Biochemist: The target is glycine cleavage system H protein: MSEVLDNLRYSEEHEWAQQGEGQIVRVGITDHAQHLLGDIVFVEFPEIGTAVSAGDSVGSIESVKTVSELYSPISGTVTRVNEALEDSPELLNGQPYGEGWIYEVEIEGDYASATAGLLDAAAYRELVGE

The starting minibinder is: SRLEELERIIRELQEIRQVIAQALLDTQQRLREAKARQEASGGRDEEVNREIERLERILDRLVDEYRAVMRVLRAAQSEYERLFRRIFGINQ

Computed backbone of the complex, before any changes:
Amino acid sequence: MSEVLDNLRYSEEHEWAQQGEGQIVRVGITDHAQHLLGDIVFVEFPEIGTAVSAGDSVGSIESVKTVSELYSPISGTVTRVNEALEDSPELLNGQPYGEGWIYEVEIEGDYASATAGLLDAAAYRELVGE
Amino acid sequence: SRLEELERIIRELQEIRQVIAQALLDTQQRLREAKARQEASGGRDEEVNREIERLERILDRLVDEYRAVMRVLRAAQSEYERLFRRIFGINQ
């Protein structure tokens, strides 16, 4: 049974958005997604400085079982990537909401507006059938 | 047909990808185990240190091979999608 955190916003593509300091939003994959993927061996990050729109394919998560594209849940500019995943991609399996974060985006406007199209935790739990 | 040929090529590349991905996983697991032994020895076990260096070189090579296969696989998938759309008019 997959863990879903109450304070995050979620896409239908199984990515989460977390409000960070100021205009920063942190992005990762859900516990449900890492279960579906299995053992993750490689991450293709978005390029720092790239402007992205919500729904854009910005990178990929590569597991032994399959390849899944990363679709940005929000619009903004990529400002940081989690370089720890280069050496330790298994952090996505073990700590998808913690050390397994993938990238950060600087948004324009406030977090509530930027994530208005995303699911809250209750809606996401319903989507994944838990 | 051209679509059938692309389907076969994509399937073969996906099989190759999976073999490399399994090798990546196996190498990453061995590297983690070796680093745990290195820490337990305070970095003083020269045999463990040499094994880590060897595993890191293997891992670098596997990453290069994985990326190369993925470039070709993605190109084949993209060509398949363009041809499929042209033939059947599905998606713009």

How does it sit?

Structural biologist: All structures and binding effects here are predicted by computer rather than measured. The binder lays two helices across the target's strand residues Val41, Phe42 and Glu62 and the loop around Val64. The first helix covers the valines and reaches target Glu90, while the second meets Phe42 and Glu62. This design is our first parent, meaning the best so far, against which each variant is compared.

Biochemist: Binder Gln28 rests against target Val41 and hydrogen-bonds to its backbone. What does Gln28Val do?

Structural biologist: It is predicted to diminish binding sharply, and no reliable bound arrangement emerges. Valine is shorter and has no amide, so the lost hydrogen bond is a likely cause.

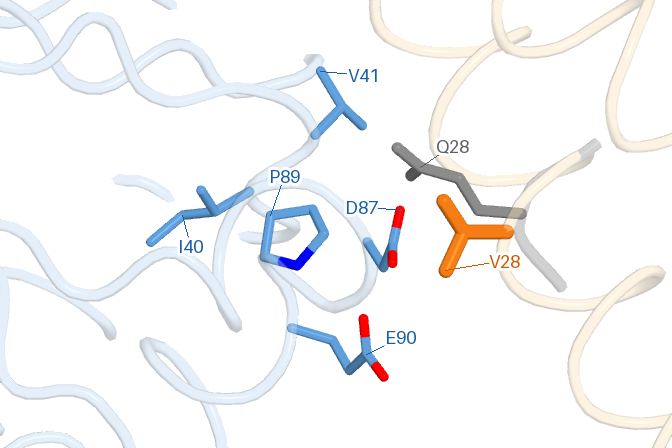
Gln28Val overlaid on the parent's pose near target Val41 and Pro89, with the old side chain gray, the new one orange and target residues blue. Dashes in these pictures mark polar contacts in a single prediction; the description keeps to bonds found in a majority of the models.

Biochemist: What about Gln18Glu? The glutamine lies against target Val64.

Structural biologist: Predicted affinity is essentially unchanged. The glutamate only grazes target Val64 and Lys65, suggesting a peripheral position that can accommodate a charge. The parent stays.

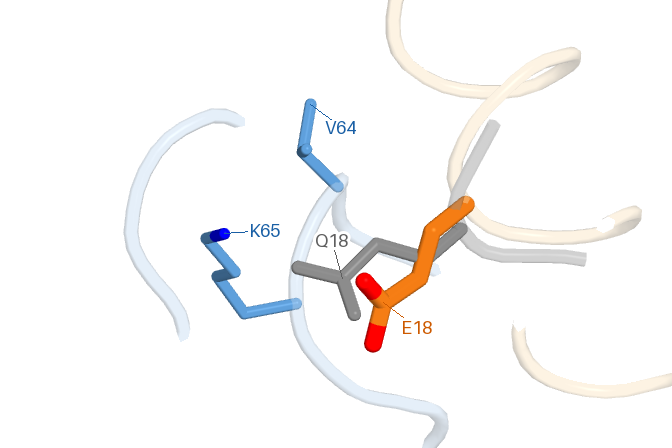
Gln18Glu beside target Val64 and Lys65.

Biochemist: Binder Arg32 forms a salt bridge with target Glu90, and binder Tyr66 contacts target Phe42 and hydrogen-bonds to Glu62. How does Arg32Leu + Tyr66Met fare?

Structural biologist: It scores far below the parent, with its placement uncertain. Neither new side chain can make those polar interactions, but either replacement could be responsible.

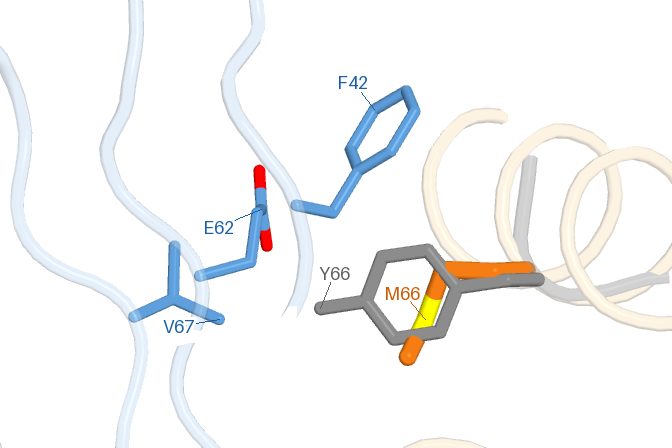
Tyr66Met overlaid on the parent's pose near target Phe42 and Glu62.

Biochemist: And Leu25Asp, where the leucine nestles among target Asp39, Val41 and Val64?

Structural biologist: Predicted affinity decreases steeply, and the binder has no dependable position. Aspartate would put a charge against the valines and beside another acid, probably costing both hydrophobic contact and electrostatic fit.

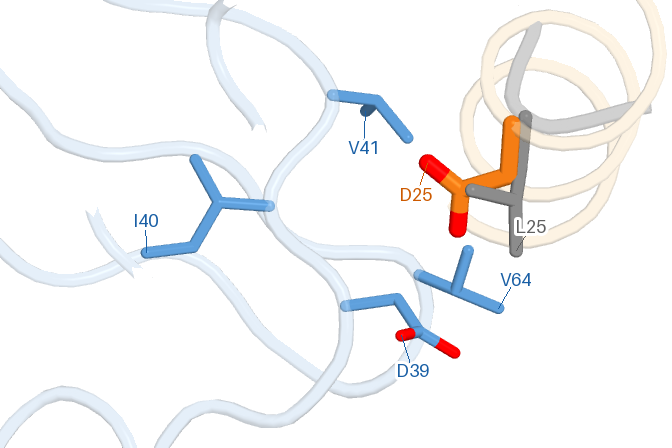
Leu25Asp overlaid on the parent's pose near target Asp39, Val41 and Val64.

Biochemist: Glu33Ala + Arg74Thr replaces a glutamate with no consistent target contact and an arginine paired with target Glu62. What happens?

Structural biologist: The variant scores about level with the parent, which we keep. Neither new residue touches the target consistently. That salt bridge appears dispensable, perhaps because binder Tyr66 still offers Glu62 a partner.

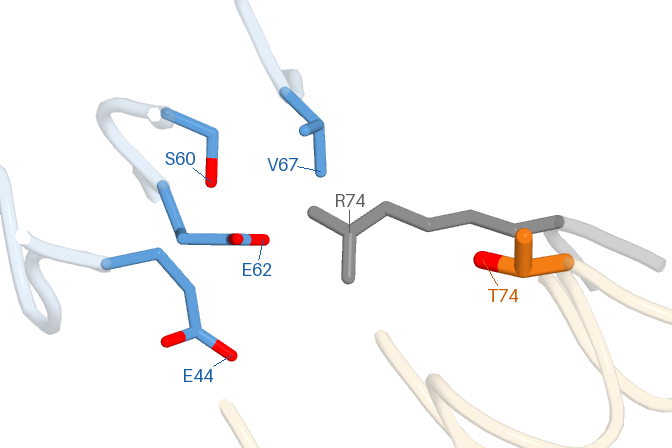
Arg74Thr near target Glu44, Ser60 and Glu62.

Biochemist: Binder Leu24 leans on target Val41. What comes of Leu24Lys?

Structural biologist: It is predicted to impair binding severely, leaving no trustworthy pose. Although the target has acids nearby, this position faces a valine, which probably needs a nonpolar neighbor.

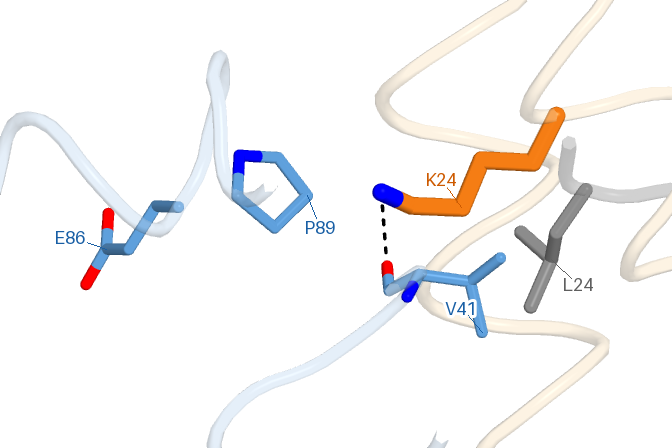
Leu24Lys near target Val41, Glu86 and Pro89.

Biochemist: Arg32Ser + Tyr66Ile changes the arginine at target Glu90 and the tyrosine at target Phe42 and Glu62. What is the result?

Structural biologist: Predicted affinity decreases greatly. Binder Ser32 makes no lasting contact, Ile66 merely brushes target Glu62, and binder Arg74 loses its salt bridge to that glutamate. Contacts thin out on both helices, so we cannot blame either replacement alone.

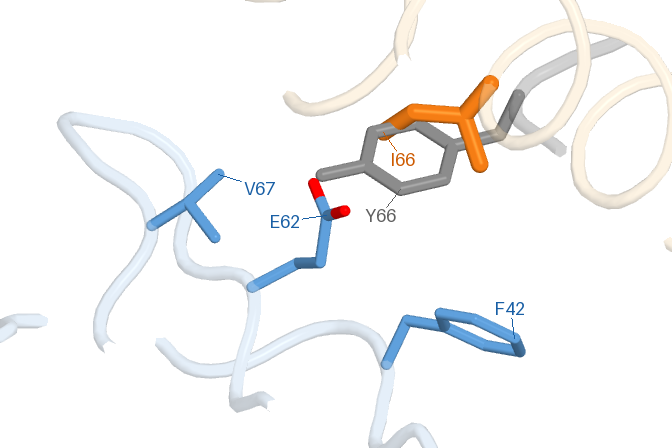
Tyr66Ile near target Phe42 and Glu62.

Biochemist: What of Gln28Met + Arg32Tyr, replacing the partners of target Val41 and Glu90?

Structural biologist: The pair scores well below the parent and finds no convincing fit. Methionine has glutamine's reach without its amide, and tyrosine has bulk without arginine's charge. Either missing feature might matter.

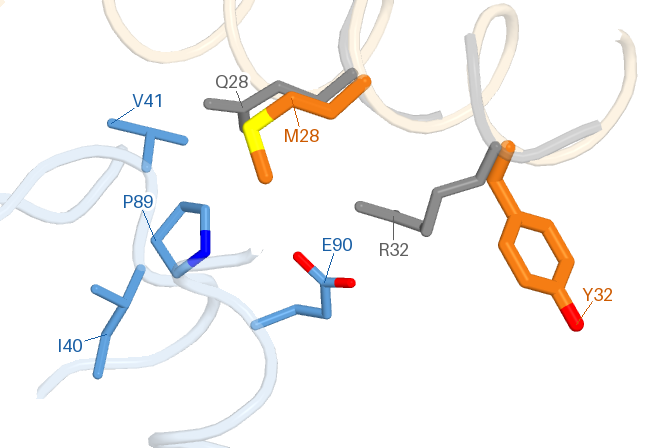
Gln28Met + Arg32Tyr overlaid on the parent's pose near target Val41 and Glu90.

Biochemist: Binder Arg17 hydrogen-bonds to the backbone of target Ser63 and Val64 and lies along Val67. How does Arg17Val compare?

Structural biologist: A large decrease in affinity is predicted, with the docking unresolved. Arginine's guanidinium group can donate hydrogen bonds to neighboring backbone carbonyls, and valine presumably leaves that loop without a partner.

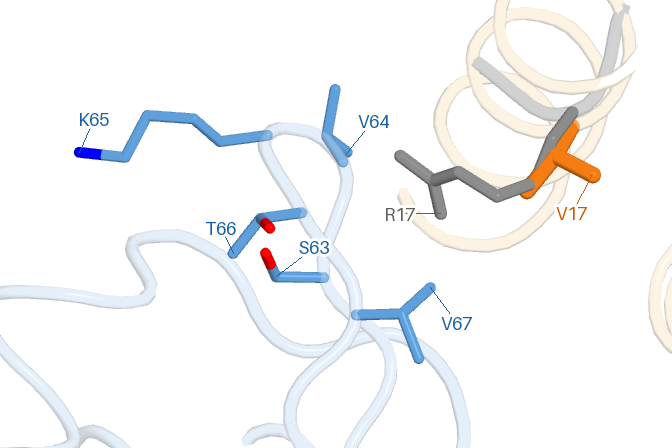
Arg17Val overlaid on the parent's pose near target Ser63, Val64 and Val67.

Biochemist: Consider Gln18Leu + Arg67Trp. The glutamine touches target Val64, and the arginine rests on target Phe42.

Structural biologist: This is predicted to diminish binding greatly, with no well-defined complex. Since position 18 accepts glutamate, I suspect the bulky tryptophan, but neither replacement appears alone to settle it.

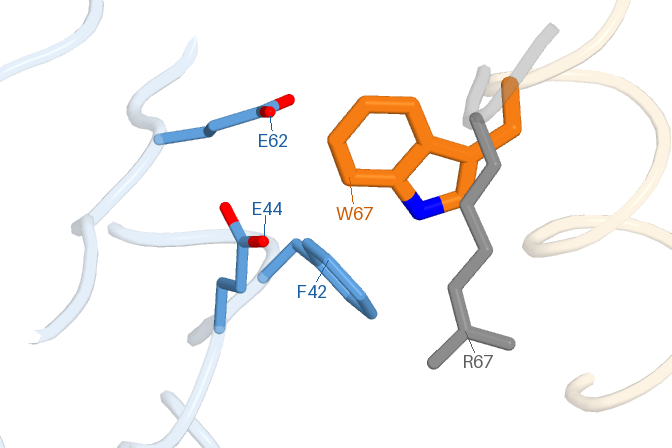
Arg67Trp near target Phe42, Glu44 and Glu62.

Biochemist: And Gln28Val + Arg32Asn, at the hydrogen bond to target Val41 and the salt bridge to target Glu90?

Structural biologist: It scores far below the parent, without a credible pose. Gln28Val does that by itself, so we learn only that Arg32Asn does not rescue it.

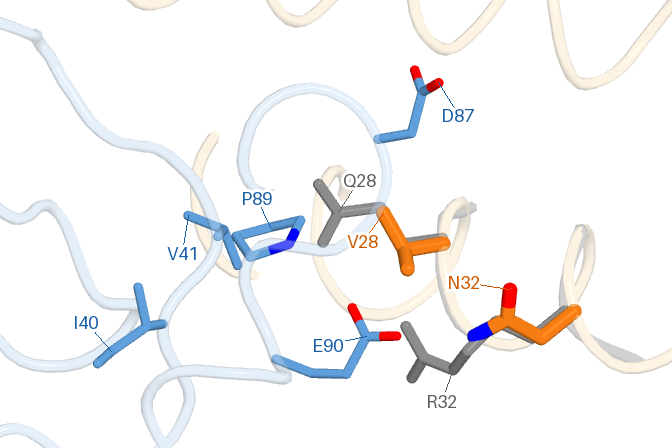
Gln28Val + Arg32Asn overlaid on the parent's pose near target Val41 and Glu90.

Biochemist: Back at the arginine holding the target's Ser63–Val64 backbone, what does Arg17Leu do?

Structural biologist: Predicted affinity decreases sharply, and the binder's location is unclear. Leucine could in principle cover target Val67, but nonpolar contact apparently cannot stand in for the hydrogen bonds.

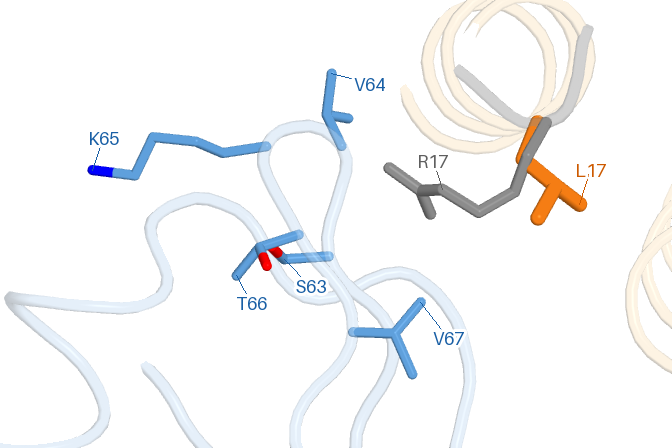
Arg17Leu overlaid on the parent's pose near target Ser63, Val64 and Val67.

Biochemist: What about Tyr66Gln by itself, where the tyrosine meets target Phe42 and Glu62?

Structural biologist: It is predicted to impair binding heavily, and no firm arrangement results. Glutamine can donate a hydrogen bond, so that ability alone seems insufficient. The side chain's shape and where it places the donor may matter too.

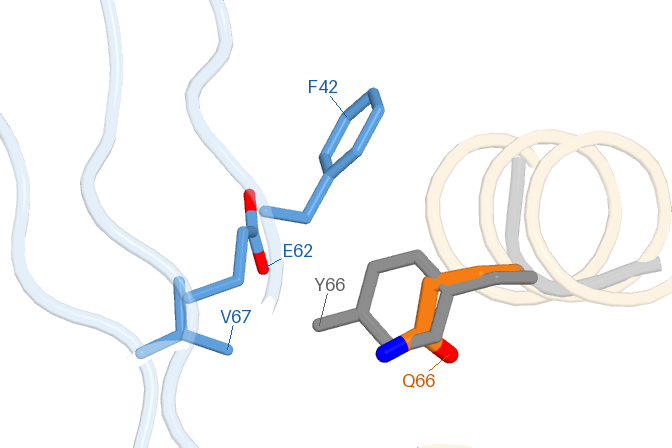
Tyr66Gln overlaid on the parent's pose near target Phe42 and Glu62.

Biochemist: Arg17Gly removes the side chain touching target Ser63, Val64 and Val67. How does it score?

Structural biologist: Far below the parent, with no settled binding mode. Glycine offers the loop no side-chain contact and may also loosen the binder's helix.

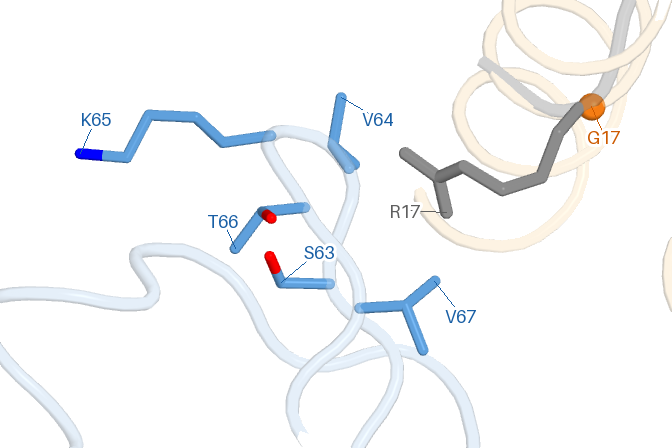
Arg17Gly overlaid on the parent's pose near target Ser63, Val64 and Val67.

Biochemist: And Tyr66Glu, in place of the ring on target Phe42 and the hydroxyl at Glu62?

Structural biologist: Predicted affinity decreases markedly, and the pose is unreliable. A carboxylate would face the target's own carboxylate, probably turning a hydrogen bond into repulsion.

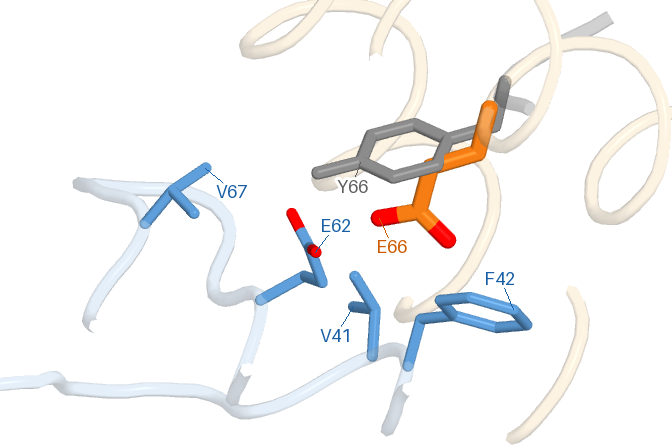
Tyr66Glu overlaid on the parent's pose near target Phe42 and Glu62.

Biochemist: What does Arg17Tyr give at the contact with target Ser63, Val64 and Val67?

Structural biologist: It too is predicted to diminish binding severely, with no secure placement. A hydroxyl on a rigid ring seems unable to imitate a flexible, charged arginine. Together with valine, leucine and glycine, this suggests a specific need for arginine's reach and donors.

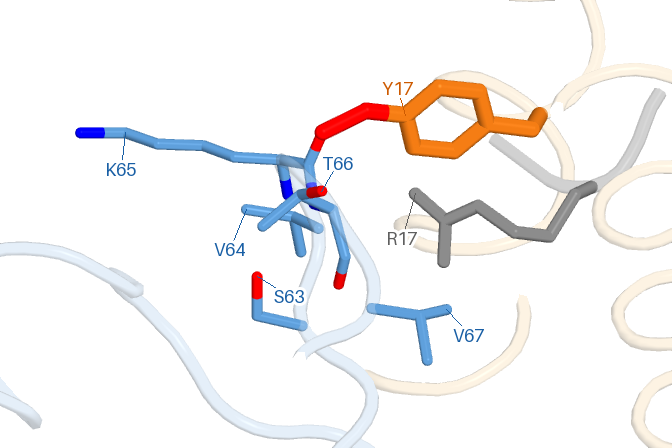
Arg17Tyr near target Ser63, Val64 and Val67.

Biochemist: Binder Ala21 sits against target Val64, and binder Arg67 against target Phe42. How does Ala21Asp + Arg67Phe fare?

Structural biologist: The variant scores far below the parent and yields no dependable complex. Aspartate may crowd the valine with a charge, or phenylalanine may fit poorly where arginine lay. Their effects cannot be separated.

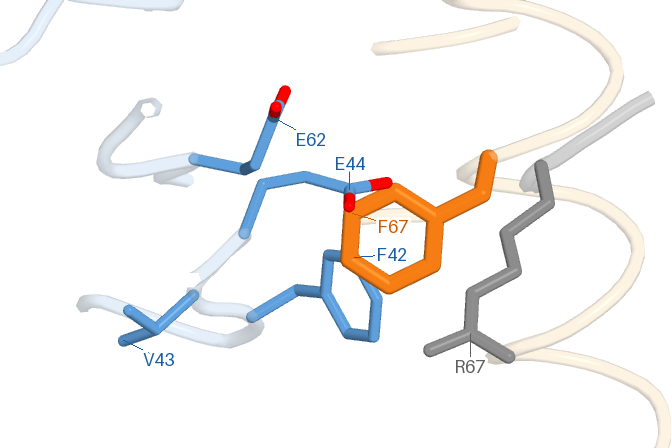
Arg67Phe overlaid on the parent's pose near target Phe42 and Glu44.

Biochemist: In Gln22Met + Val63Arg, the glutamine only skims target Val64, and the valine only skims target Phe42. What happens?

Structural biologist: The pair is predicted to boost binding and becomes the new parent. Binder Met22 still just grazes Val64. Binder Arg63, however, lies against Phe42, hydrogen-bonds to the backbone of target Glu86 and forms a salt bridge with target Asp87. Binder Leu59 now meets Asp87 as well, though binder Glu56 brings a like charge close to it. Arginine's long stem and positive tip seem suited to an aromatic ring with acids beyond it. That is the likelier source of the gain, but no variant isolates it.

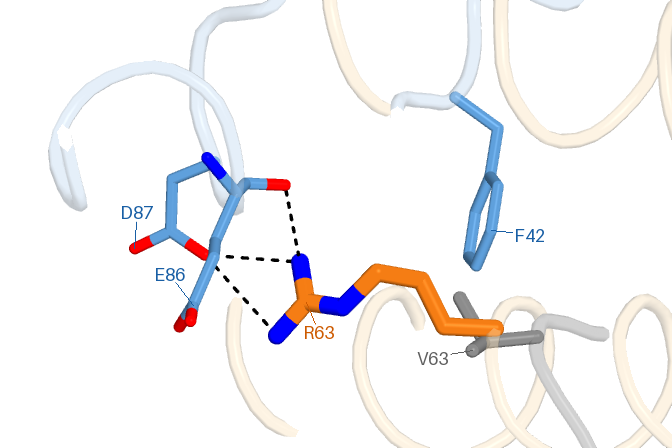
Val63Arg near target Phe42, Glu86 and Asp87.

Biochemist: With those replacements carried forward, what does Tyr66Asn do? The tyrosine still contacts target Phe42 and hydrogen-bonds to Glu62.

Structural biologist: It is predicted to improve binding over the new parent, and is kept. Binder Asn66 preserves both the Phe42 contact and the hydrogen bond. Target Glu62 loses its salt bridge with binder Arg74, but gains one with binder Arg17 and a contact with binder Met70. The compact amide may let these neighbors settle around the glutamate. Glutamine's very different result could reflect its extra length, or the earlier parent's lack of Arg63, so asparagine may not help in every background.

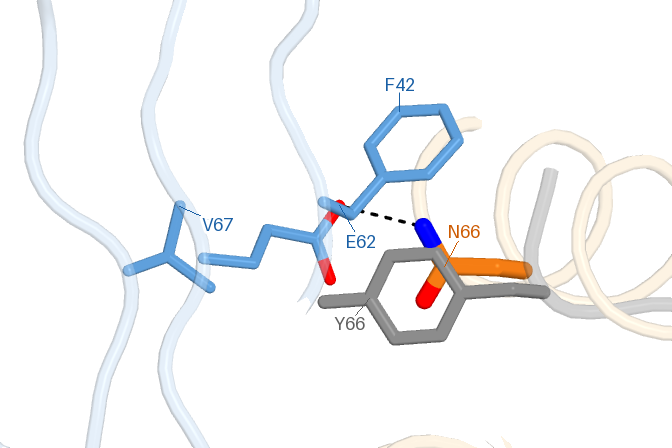
Tyr66Asn near target Phe42, Glu62 and Val67.

Biochemist: Which design is best overall?

Structural biologist: The one carrying Gln22Met + Val63Arg + Tyr66Asn: SRLEELERIIRELQEIRQVIAMALLDTQQRLREAKARQEASGGRDEEVNREIERLERILDRLRDENRAVMRVLRAAQSEYERLFRRIFGINQ

It scores far above the starting design, and its interface is predicted with confidence. In it, binder Arg74 pairs with target Glu44 and hydrogen-bonds to Ser60.

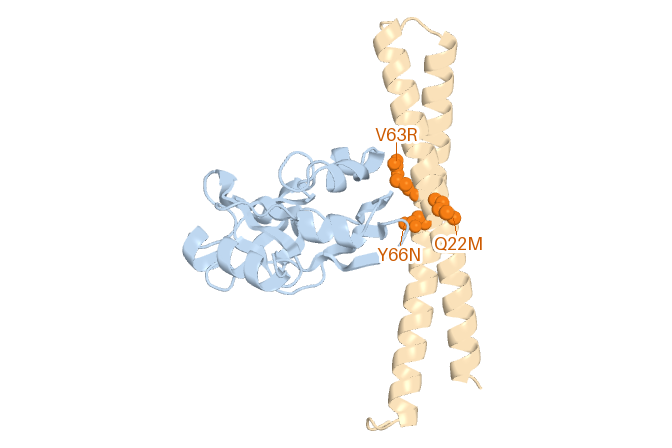
The whole final complex, with the target pale blue, the binder pale orange and side chains that differ from the start as orange spheres.

Biochemist: So what does this target want from a binder?

Structural biologist: The predictions favor a nonpolar center flanked by well-placed hydrogen-bond donors and positive charges. On the binder's first helix, Leu24 and Leu25 cover target Val41, with Leu25 and the small Ala21 against Val64. Arg17 holds the target's Ser63–Val64 backbone and pairs with Glu62, while Gln28 bonds to the backbone of Val41. Binder Arg32 pairs with target Glu90, though its importance, like that of Ala21 and Arg67, is only probed in combinations.

On the second helix, the predictions favor arginine at 63, reaching past target Phe42 to Glu86 and Asp87, and alongside it asparagine at 66 for Phe42 and Glu62. Binder Arg67 adds contact with Phe42. Positions 18, 33 and 74 tolerate some change in the starting design.

They disfavor charges at binder positions 24 and 25, glutamate or glutamine at 66 in the starting design, and giving up the backbone hydrogen bonds from 17 and 28. Aromatic rings at 67 are suspect too, though that evidence is less direct.